Substitutions in a minibinder against Jannaschia Cu-Zn superoxide dismutase

The binder covers an exposed β-strand edge and the surrounding loops of Cu-Zn superoxide dismutase from Jannaschia, a surface that mixes open backbone groups with nonpolar and charged side chains. The binder has 68 residues. Its second strand pairs with the target's strand, and its two helices lie against the surface nearby. All structures and outcomes described here are model predictions, and none comes from an experiment.

Target sequence: MRAAILPLAFAALATPALSDNHVGARVTGDIQNRDGEIIGSISAFETASGIVRVSVQATGLTPGPHAIHFHETGECVGDFTSAGGHIAGGMEHGLVEGGPHPGDMPNALVQDEQVLAVEVFNSRISVEEHLRDSDGAAFIIHEGADDYTSQPSGDAGSRVACAVLNLEPM

Starting design: MKVEEFEFKNQEELEKILKEQEAIWGIADFVGKKVLVINEKEPIDPEGFELLYRLGEEFQLETIRNLR

Here is the predicted structure of the unmutated complex.
């Protein structure tokens, strides 16, 4: 059987067919530093369970823990204040009552070789609702660590790297 | 908040663990097949913050070796 191919060629009509083999949407971005150099990449996608898997790789950052957050505006300009605030969802920052923000994540470690690589699962972020291009979204790496309690941003310091998140159709 | 470590055999089992534990976050080490789970089941625990810092860093050190 040509399997259900004929109708599936209707990508314009039945978007589910384009993503039927995948449980959810996926976003990706190139991570740039303040000099505009591309230093790494991020991807986030909804797994079969609906929990979002976030994968980050980067180089050229200072050793130690860095806060990483999803931000509400997909613009990476200058000191990256262009990205706006955390994707907050009306919640508090960090591991406190009323938190965390959907955009909050555990700190990412930069190793002695100035390499960052992390695999994080996040149950409060939705790629479709929070990270789609219509409003834009950004991924931000801060200079310092998230203390997991200070409002509104965990006292993490300046934004040293930024990625605009782009929806991947497949 | 509670921080716990679990073993898993594959991503399907990992996702099941995360759901059963009502995880907010999971930090995964795919080489050692372990996941550090953070959930809301209990109030904030100062010892949990220390564990998150130390073990979370250890899990992340192994991830880069798996991608290469």
């Amino acid at each position: 059987m040509r399997a259900a191919i004929l109708p599936l060629a209707f990508a314009a009509l039945a978007t589910p067919a384009l993503s039927d083999n995948h449980v959810g949407a996926r976003v990706t971005g190139d991570i740039q530093n303040r000099d505009g150099e591309i230093i790494g990449s991020i991807s986030a996608f909804e797994t079969a369970s609906g929990i979002v898997r976030v994968s980050v790789q980067a180089t050229g950052l200072t050793p130690g823990p860095h806060a990483i957050h999803f931000h509400e505006t997909g613009e990476c300009v200058g000191d990256f204040t262009s990205a706006g605030g955390h994707i907050a969802g009306g919640m508090e920052h960090g591991l406190v009552e009323g938190g965390p923000h959907p955009g909050d994540m555990p700190n990412a470690l930069v190793q002695d070789e100035q390499v960052l690589a992390v695999e994080v699962f996040n149950s409060r972020i939705s790629v479709e609702e929070h990270l789609r291009d219509s409003d834009g979204a950004a991924f931000i790496i801060h200079e310092g660590a998230d203390d997991y309690t200070s409002q509104p941003s965990g006292d993490a310091g300046s934004r040293v790297a930024c990625a605009v998140l782009n929806l991947e159709p497949m | 908040m509670k921080v716990e470590e679990f073993e898993f055999k594959n991503q399907e089992e990992l996702e099941k663990i995360l759901k059963e534990q009502e995880a907010i976050w999971g930090i995964a080490d795919f080489v050692g097949k372990k996941v550090l789970v953070i959930n809301e089941k209990e109030p904030i625990d100062p010892e949990g913050f220390e564990l998150l810092y130390r073990l979370g860093e250890e899990f992340q050190l192994e991830t880069i070796r798996n991608l290469r």

The first design carries Q11E in the binder's first helix, where Q11 hydrogen-bonds to target R53. Predicted binding is about unchanged. E11 forms a salt bridge with the same arginine, and the added attraction may be offset by the cost of drawing a charge out of water. The starting design remains the best so far.

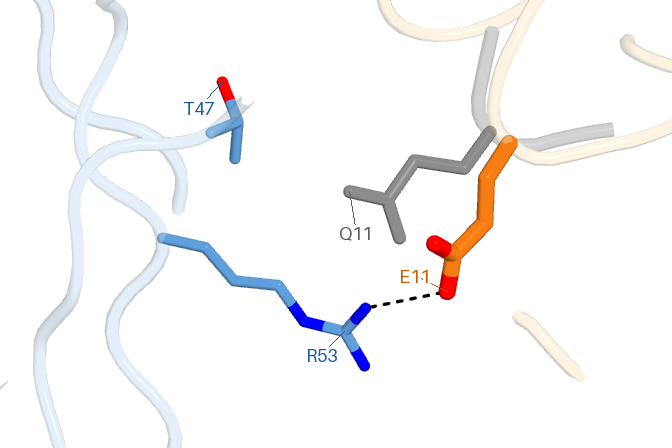
Q11E beside target T47 and R53, with the old side chain in gray, the new one in orange and target residues in blue. In every panel, a dashed line is a polar contact in that particular model; the text goes by what most predictions agree on, which may be fewer bonds.

F49I changes a second-helix residue that rests against target L95, Y148 and T149. This design is a much better predicted binder. I49 keeps L95 and Y148 and gives up T149, which suggests that a compact, branched side chain fits between these target loops more comfortably than a ring. F49I is carried forward in the new best design so far.

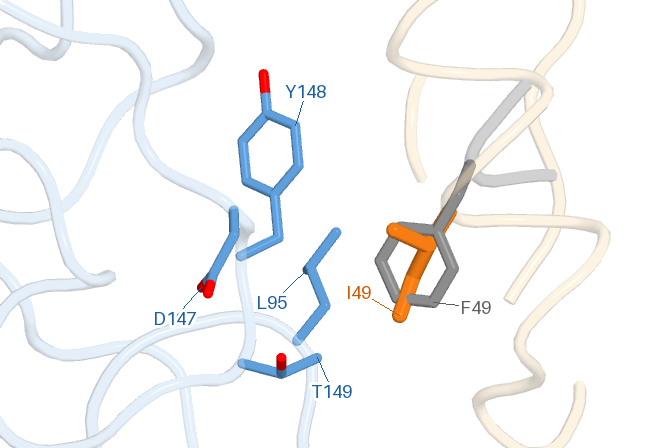
F49I among target L95, D147, Y148 and T149.

L14F and L18P come together in the first helix, where binder L14 touches target F121 and binder L18 touches target I51 and F121. The pair is computed to be strongly unfavorable. No reliable placement on the target emerges, so new contacts cannot be read. Proline probably disrupts the helix, though the larger ring at 14 could also crowd the interface.

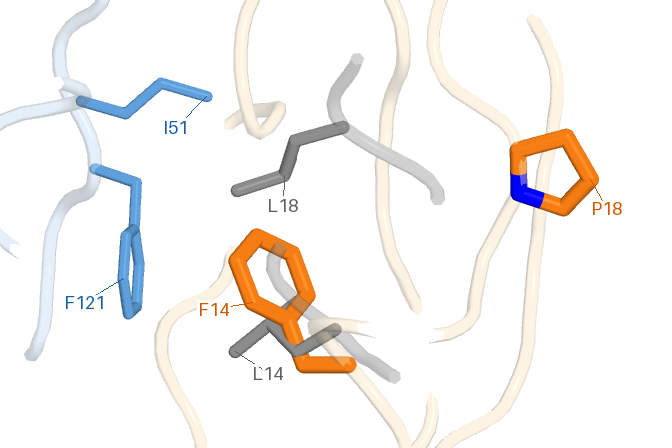
L14F and L18P laid onto the earlier design's pose, near target I51 and F121.

The next design combines L18D with L61F, replacing the leucine against target I51 and F121 and a second-helix leucine against target L109 and Q111. It is a much poorer predicted binder, and its position on the target is uncertain. A carboxylate on a nonpolar patch is a plausible cause, but its effect cannot be separated from that of L61F.

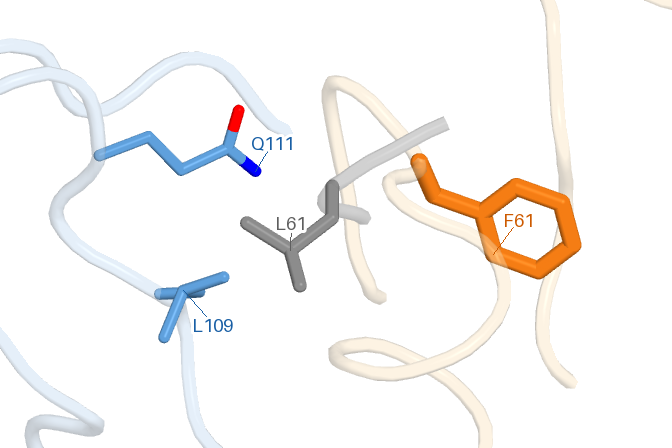
L61F laid onto the earlier design's pose, beside target L109 and Q111.

Q60I replaces a second-helix glutamine that hydrogen-bonds to the backbone of target N107 and L109 and lies against A108 and L109. The substitution is computed to be unfavorable. I60 retains only the contact with L109. Its side chain cannot form hydrogen bonds, so the likely cost is leaving those target backbone groups without their partner.

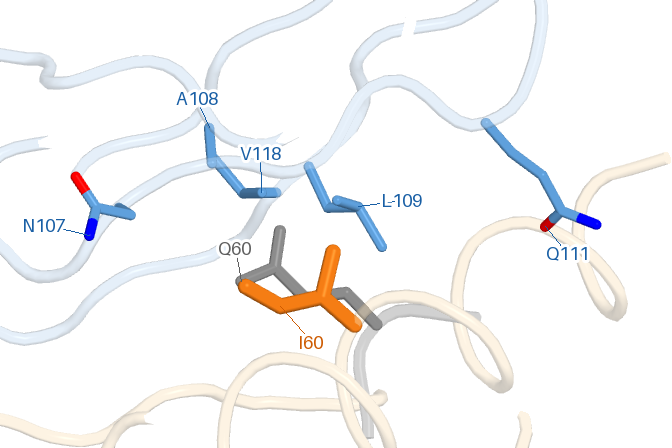
Q60I next to target N107, A108 and L109.

F30L alters a binder loop residue whose ring contacts target R53, E119 and F121. The result is computed to be roughly neutral, and F30 stays. L30 touches only E119, so the ring's wider reach appears dispensable when a sizeable nonpolar side chain takes its place.

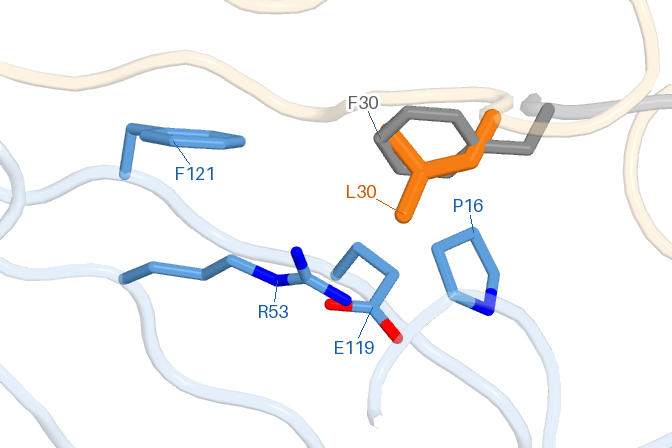
F30L with target R53, E119 and F121.

W25L falls in the binder's pairing strand. W25 nestles among target L95, P100, D104, M105, P106, N122 and Y148, and hydrogen-bonds to the D104 backbone. Leucine here gives a much poorer predicted binder. It reaches only M105, P106 and N122, while binder M1 picks up target P100. The smaller side chain probably leaves the pocket underfilled, and it has no counterpart to the indole NH.

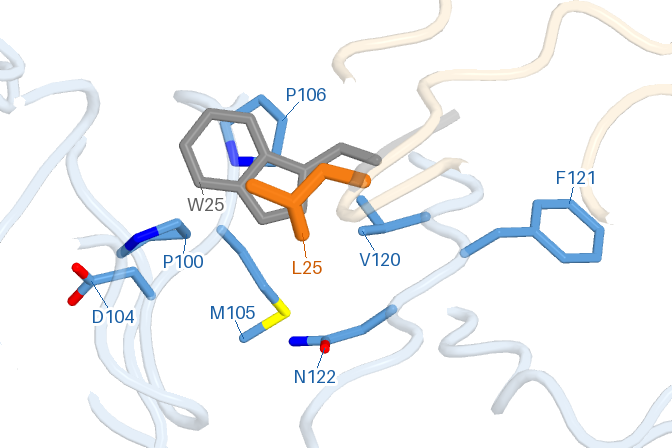
W25L surrounded by target P100, D104, M105, P106 and N122.

F30A and L61N replace the ring against target R53, E119 and F121 and the leucine against target L109 and Q111. Together they are computed to be highly unfavorable. A30 makes no lasting contact, and binder A28 loses target F121, while N61 still touches L109 and hydrogen-bonds to Q111. Reduced nonpolar cover around F121 may be responsible, although neither substitution is tested alone.

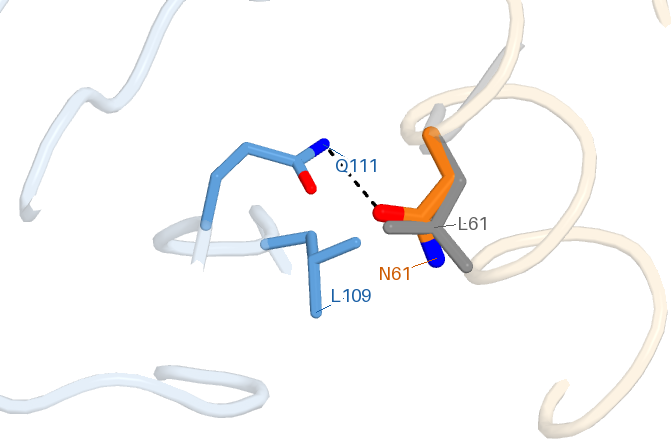
L61N beside target L109 and Q111.

Another design pairs Q11R with F30Y. In the best design so far, Q11 hydrogen-bonds to target R53 and touches F121, and F30 lies on target R53, E119 and F121. The variant is a poorer predicted binder. Both new residues engage target E119, R11 by a salt bridge and Y30 by a hydrogen bond, but R11 also sits near the positive R53. Binder E15 trades its hydrogen bonds to target T47 and S49 for a salt bridge with R53. Charge repulsion and this rearrangement may outweigh the gains.

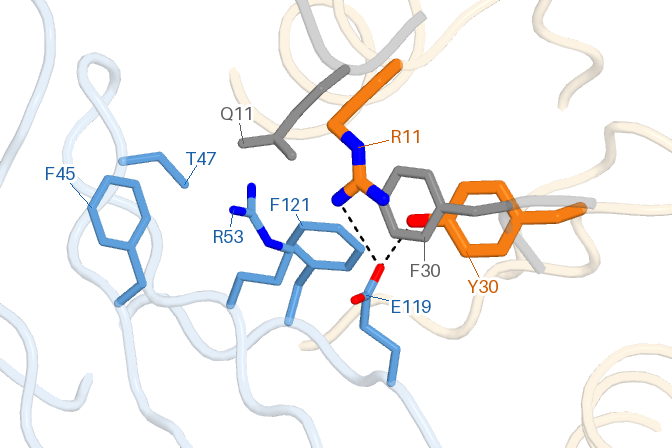
Q11R and F30Y near target T47, R53, E119 and F121.

I24K changes a strand residue whose side chain meets target P100 and whose backbone hydrogen-bonds to target S123. The computed effect is strongly unfavorable. K24 only grazes target I51, F121 and N122, and the S123 bonds are gone. Binder E15 also loses its bond to the target S49 backbone, though binder R68 gains a salt bridge with target D112. Isoleucine favors β-structure and probably helps seat this end of the strand.

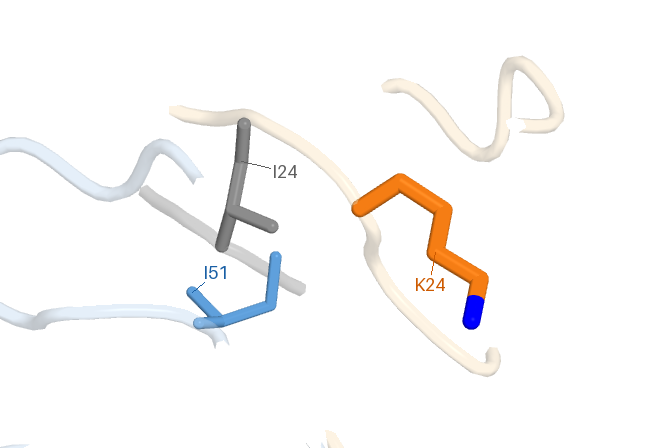
I24K near target I51, with the old binder laid onto the new pose.

Further along the strand, I27R replaces a side chain that sits on target P106. This design is a far poorer predicted binder. R27 makes only glancing contact with target P106, N107, V118 and E119. Hydrogen bonds disappear between binder A28 and target E119, binder Q11 and target R53, and binder E15 and the target S49 backbone. A long, charged side chain seems to fit badly enough here to loosen the strand pairing.

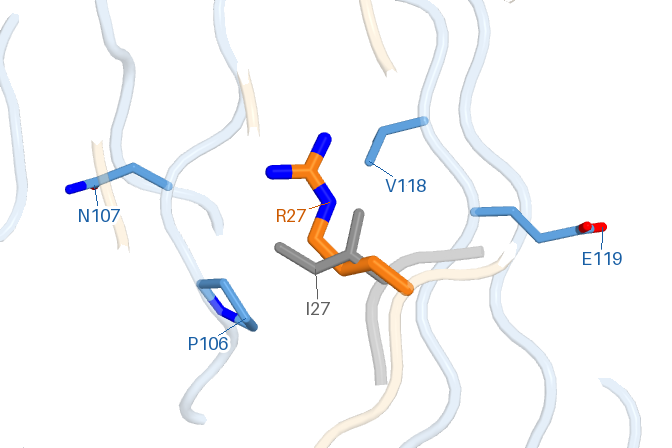
I27R among target P106, N107, V118 and E119.

A28H and F30K are made together. Binder A28 pairs with the backbone of target E119 and touches F121, next to where F30 covers target R53, E119 and F121. The combination is computed to be unfavorable. H28 keeps the backbone pairing, adds a hydrogen bond to E119 and touches the target's L18. K30 hydrogen-bonds to target S55 and lies along A117, V118 and E119. Neither residue touches F121, and the new polar contacts may be a poor exchange for covering that ring.

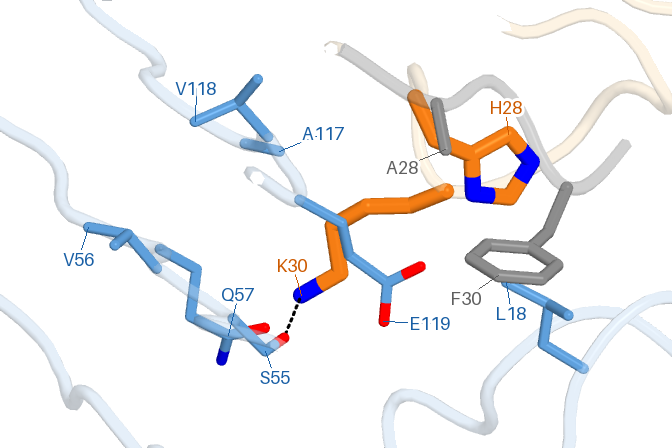
A28H and F30K near target L18, S55 and E119, with the old binder laid onto the new pose.

I27E and I44W replace the strand isoleucine on target P106 and a loop isoleucine on target L95 and V96. The outcome is a poorer predicted binder. W44 keeps both of its position's partners, whereas E27 merely brushes target P106, N107 and E119. Given the result for I27R, charge at 27 is the likelier cause, though W44 may contribute.

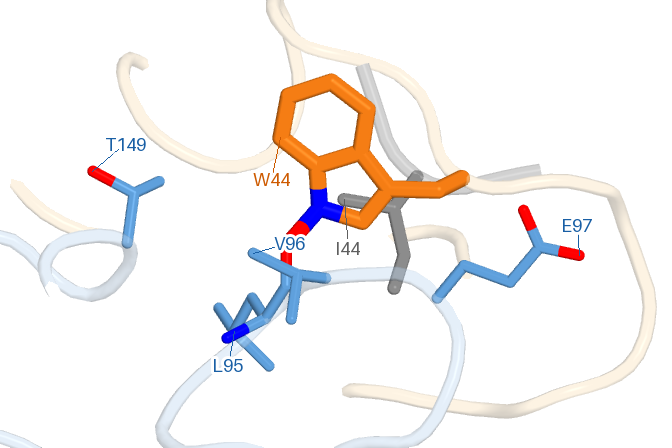
I44W beside target L95, V96, E97 and T149.

Q11E returns alongside Y53F. Binder Q11 contacts target R53 and F121, while Y53 in the second helix touches target A145 and Y148 and hydrogen-bonds to the D146 backbone. Predicted binding stays about level, and neither substitution is kept. E11 again forms a salt bridge with R53, F53 rests on target D147 and Y148, and binder E15 loses its hydrogen bond to target T47. Since Q11E alone is neutral, the tyrosine hydroxyl appears to add little.

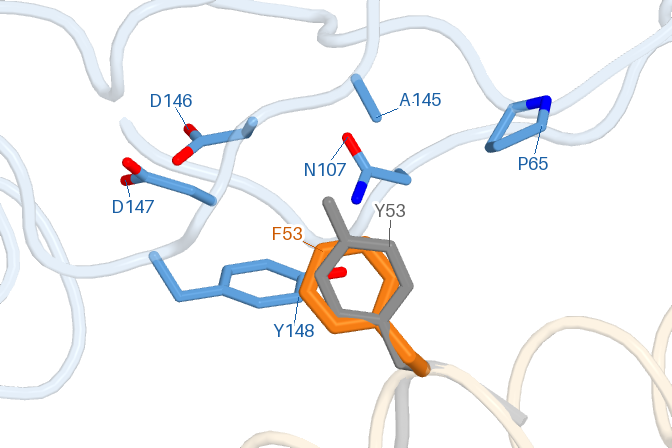
Y53F with target A145, D146, D147 and Y148.

I49M revisits the binder isoleucine between target L95 and Y148. Methionine is computed to be very unfavorable. Of those two partners it keeps only Y148, and binder M1 also loses L95, although binder I64 gains target V115. A flexible, unbranched chain probably supports the L95 loop less well. The original F49 also touches L95, so the shape of the fit seems to matter beyond contact alone.

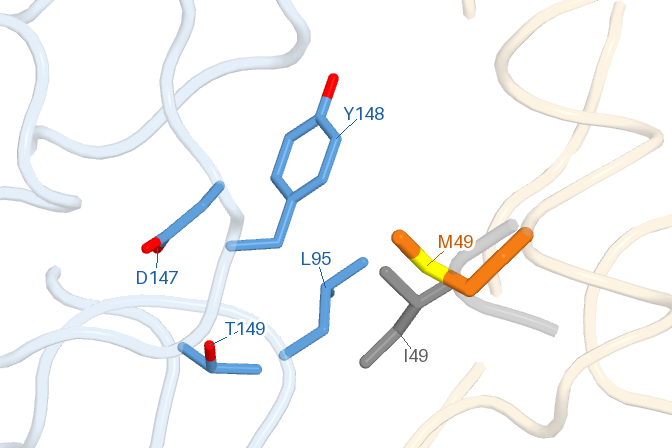
I49M among target L95, D147, Y148 and T149.

Q60T shortens the binder glutamine that bonds to the backbone of target N107 and L109 and touches A108. This gives a poorer predicted binder. T60 contacts L109 without forming those hydrogen bonds. Read with Q60I, this suggests that the position needs both a polar group and the length to deliver it.

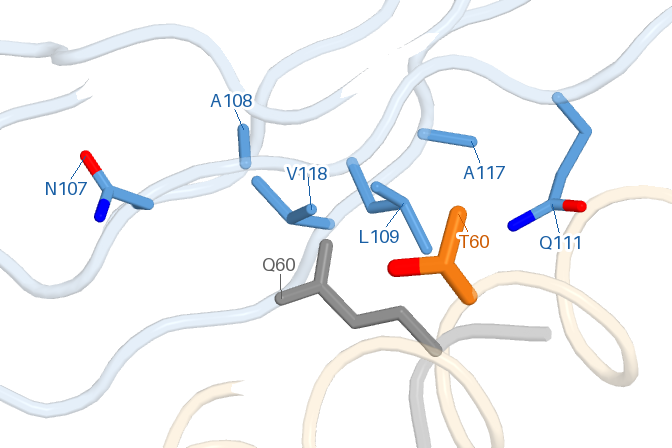
Q60T next to target N107, A108 and L109.

I49Y and E57D both lie in the second helix, where I49 touches target L95 and Y148 and E57 touches target L109. The design is a much poorer predicted binder. D57 keeps L109, but Y49 holds only Y148. Binder I44 loses target V96, while binder I64 gains target V115. A poor fit for the ring would agree with the other variants at 49, though E57D may share the cost.

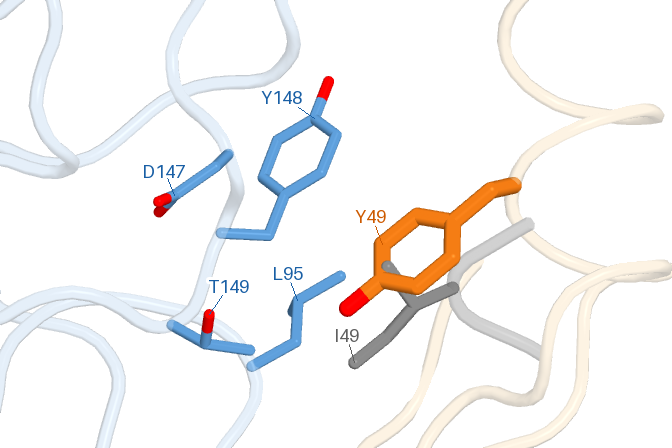
I49Y near target L95, D147, Y148 and T149.

Y53K and I64F change the tyrosine that contacts target A145, D146 and Y148 and, further along the helix, an isoleucine that touches target Q111. The pair is computed to be favorable. K53 lies against target D147 and Y148, and F64 spreads over target L109, Q111, V115, L116 and A117. The broader nonpolar cover may help, as may a positive charge near D147, but neither substitution is isolated. Both are carried forward in the new best design so far.

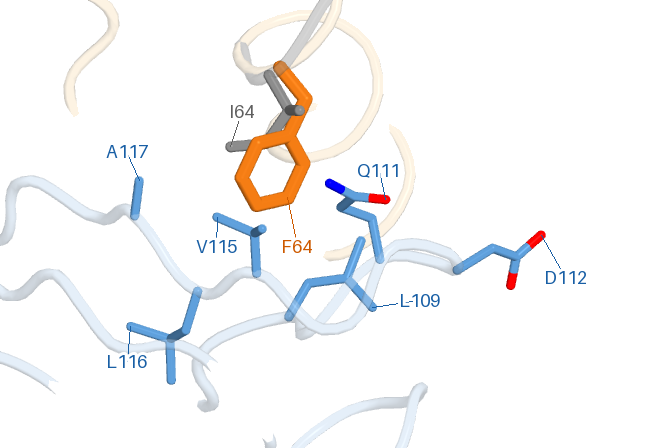
I64F among target L109, Q111, V115, L116 and A117.

On that background come E15K and F64A. Binder E15 touches and hydrogen-bonds to target T47 and S49, and F64 covers the target patch around L109 and V115. Predicted binding is about the same, so neither is kept. K15 only skims target D20, A64 touches only Q111, and binder Q11 and K19 lose target R53 and I51, respectively. These losses do not explain the level outcome, and they caution against crediting F64 alone for the preceding gain.

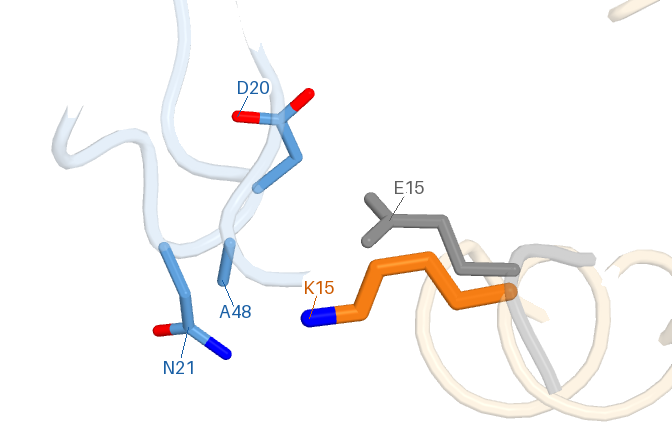
E15K near target D20, N21 and A48, with the old binder laid onto the new pose.

The best design overall carries F49I, Y53K and I64F. It is a much better predicted binder than the start, and its interface is modelled with confidence.

Final design: MKVEEFEFKNQEELEKILKEQEAIWGIADFVGKKVLVINEKEPIDPEGIELLKRLGEEFQLETFRNLR

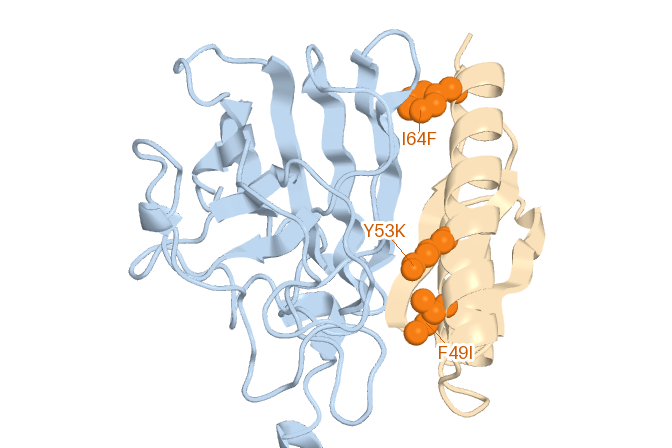
The whole final complex, with the target in pale blue, the binder in pale orange and the side chains from F49I, Y53K and I64F as orange spheres.

Against this target, the predictions favor a binder strand whose backbone at 24, 26 and 28 pairs with target S123, F121 and E119. That strand does best with tryptophan at 25, filling the pocket by target D104 and P106, and nonpolar, branched residues at 24 and 27. In the second helix, they favor isoleucine at 49 between target L95 and Y148, glutamine at 60 reaching the target backbone, and lysine at 53 together with phenylalanine at 64. Leucines at binder 14, 18 and 61 and a sizeable nonpolar residue at 30 look worth keeping, though that evidence comes mostly from paired substitutions. Binder position 11 accepts glutamine or glutamate opposite target R53.

The predictions disfavor charge at binder 24 or 27, a smaller side chain such as leucine at 25, methionine or a ring at 49, and a residue at 60 that cannot make its hydrogen bonds. Less certainly, they argue against proline or aspartate at binder 18 and arginine at 11.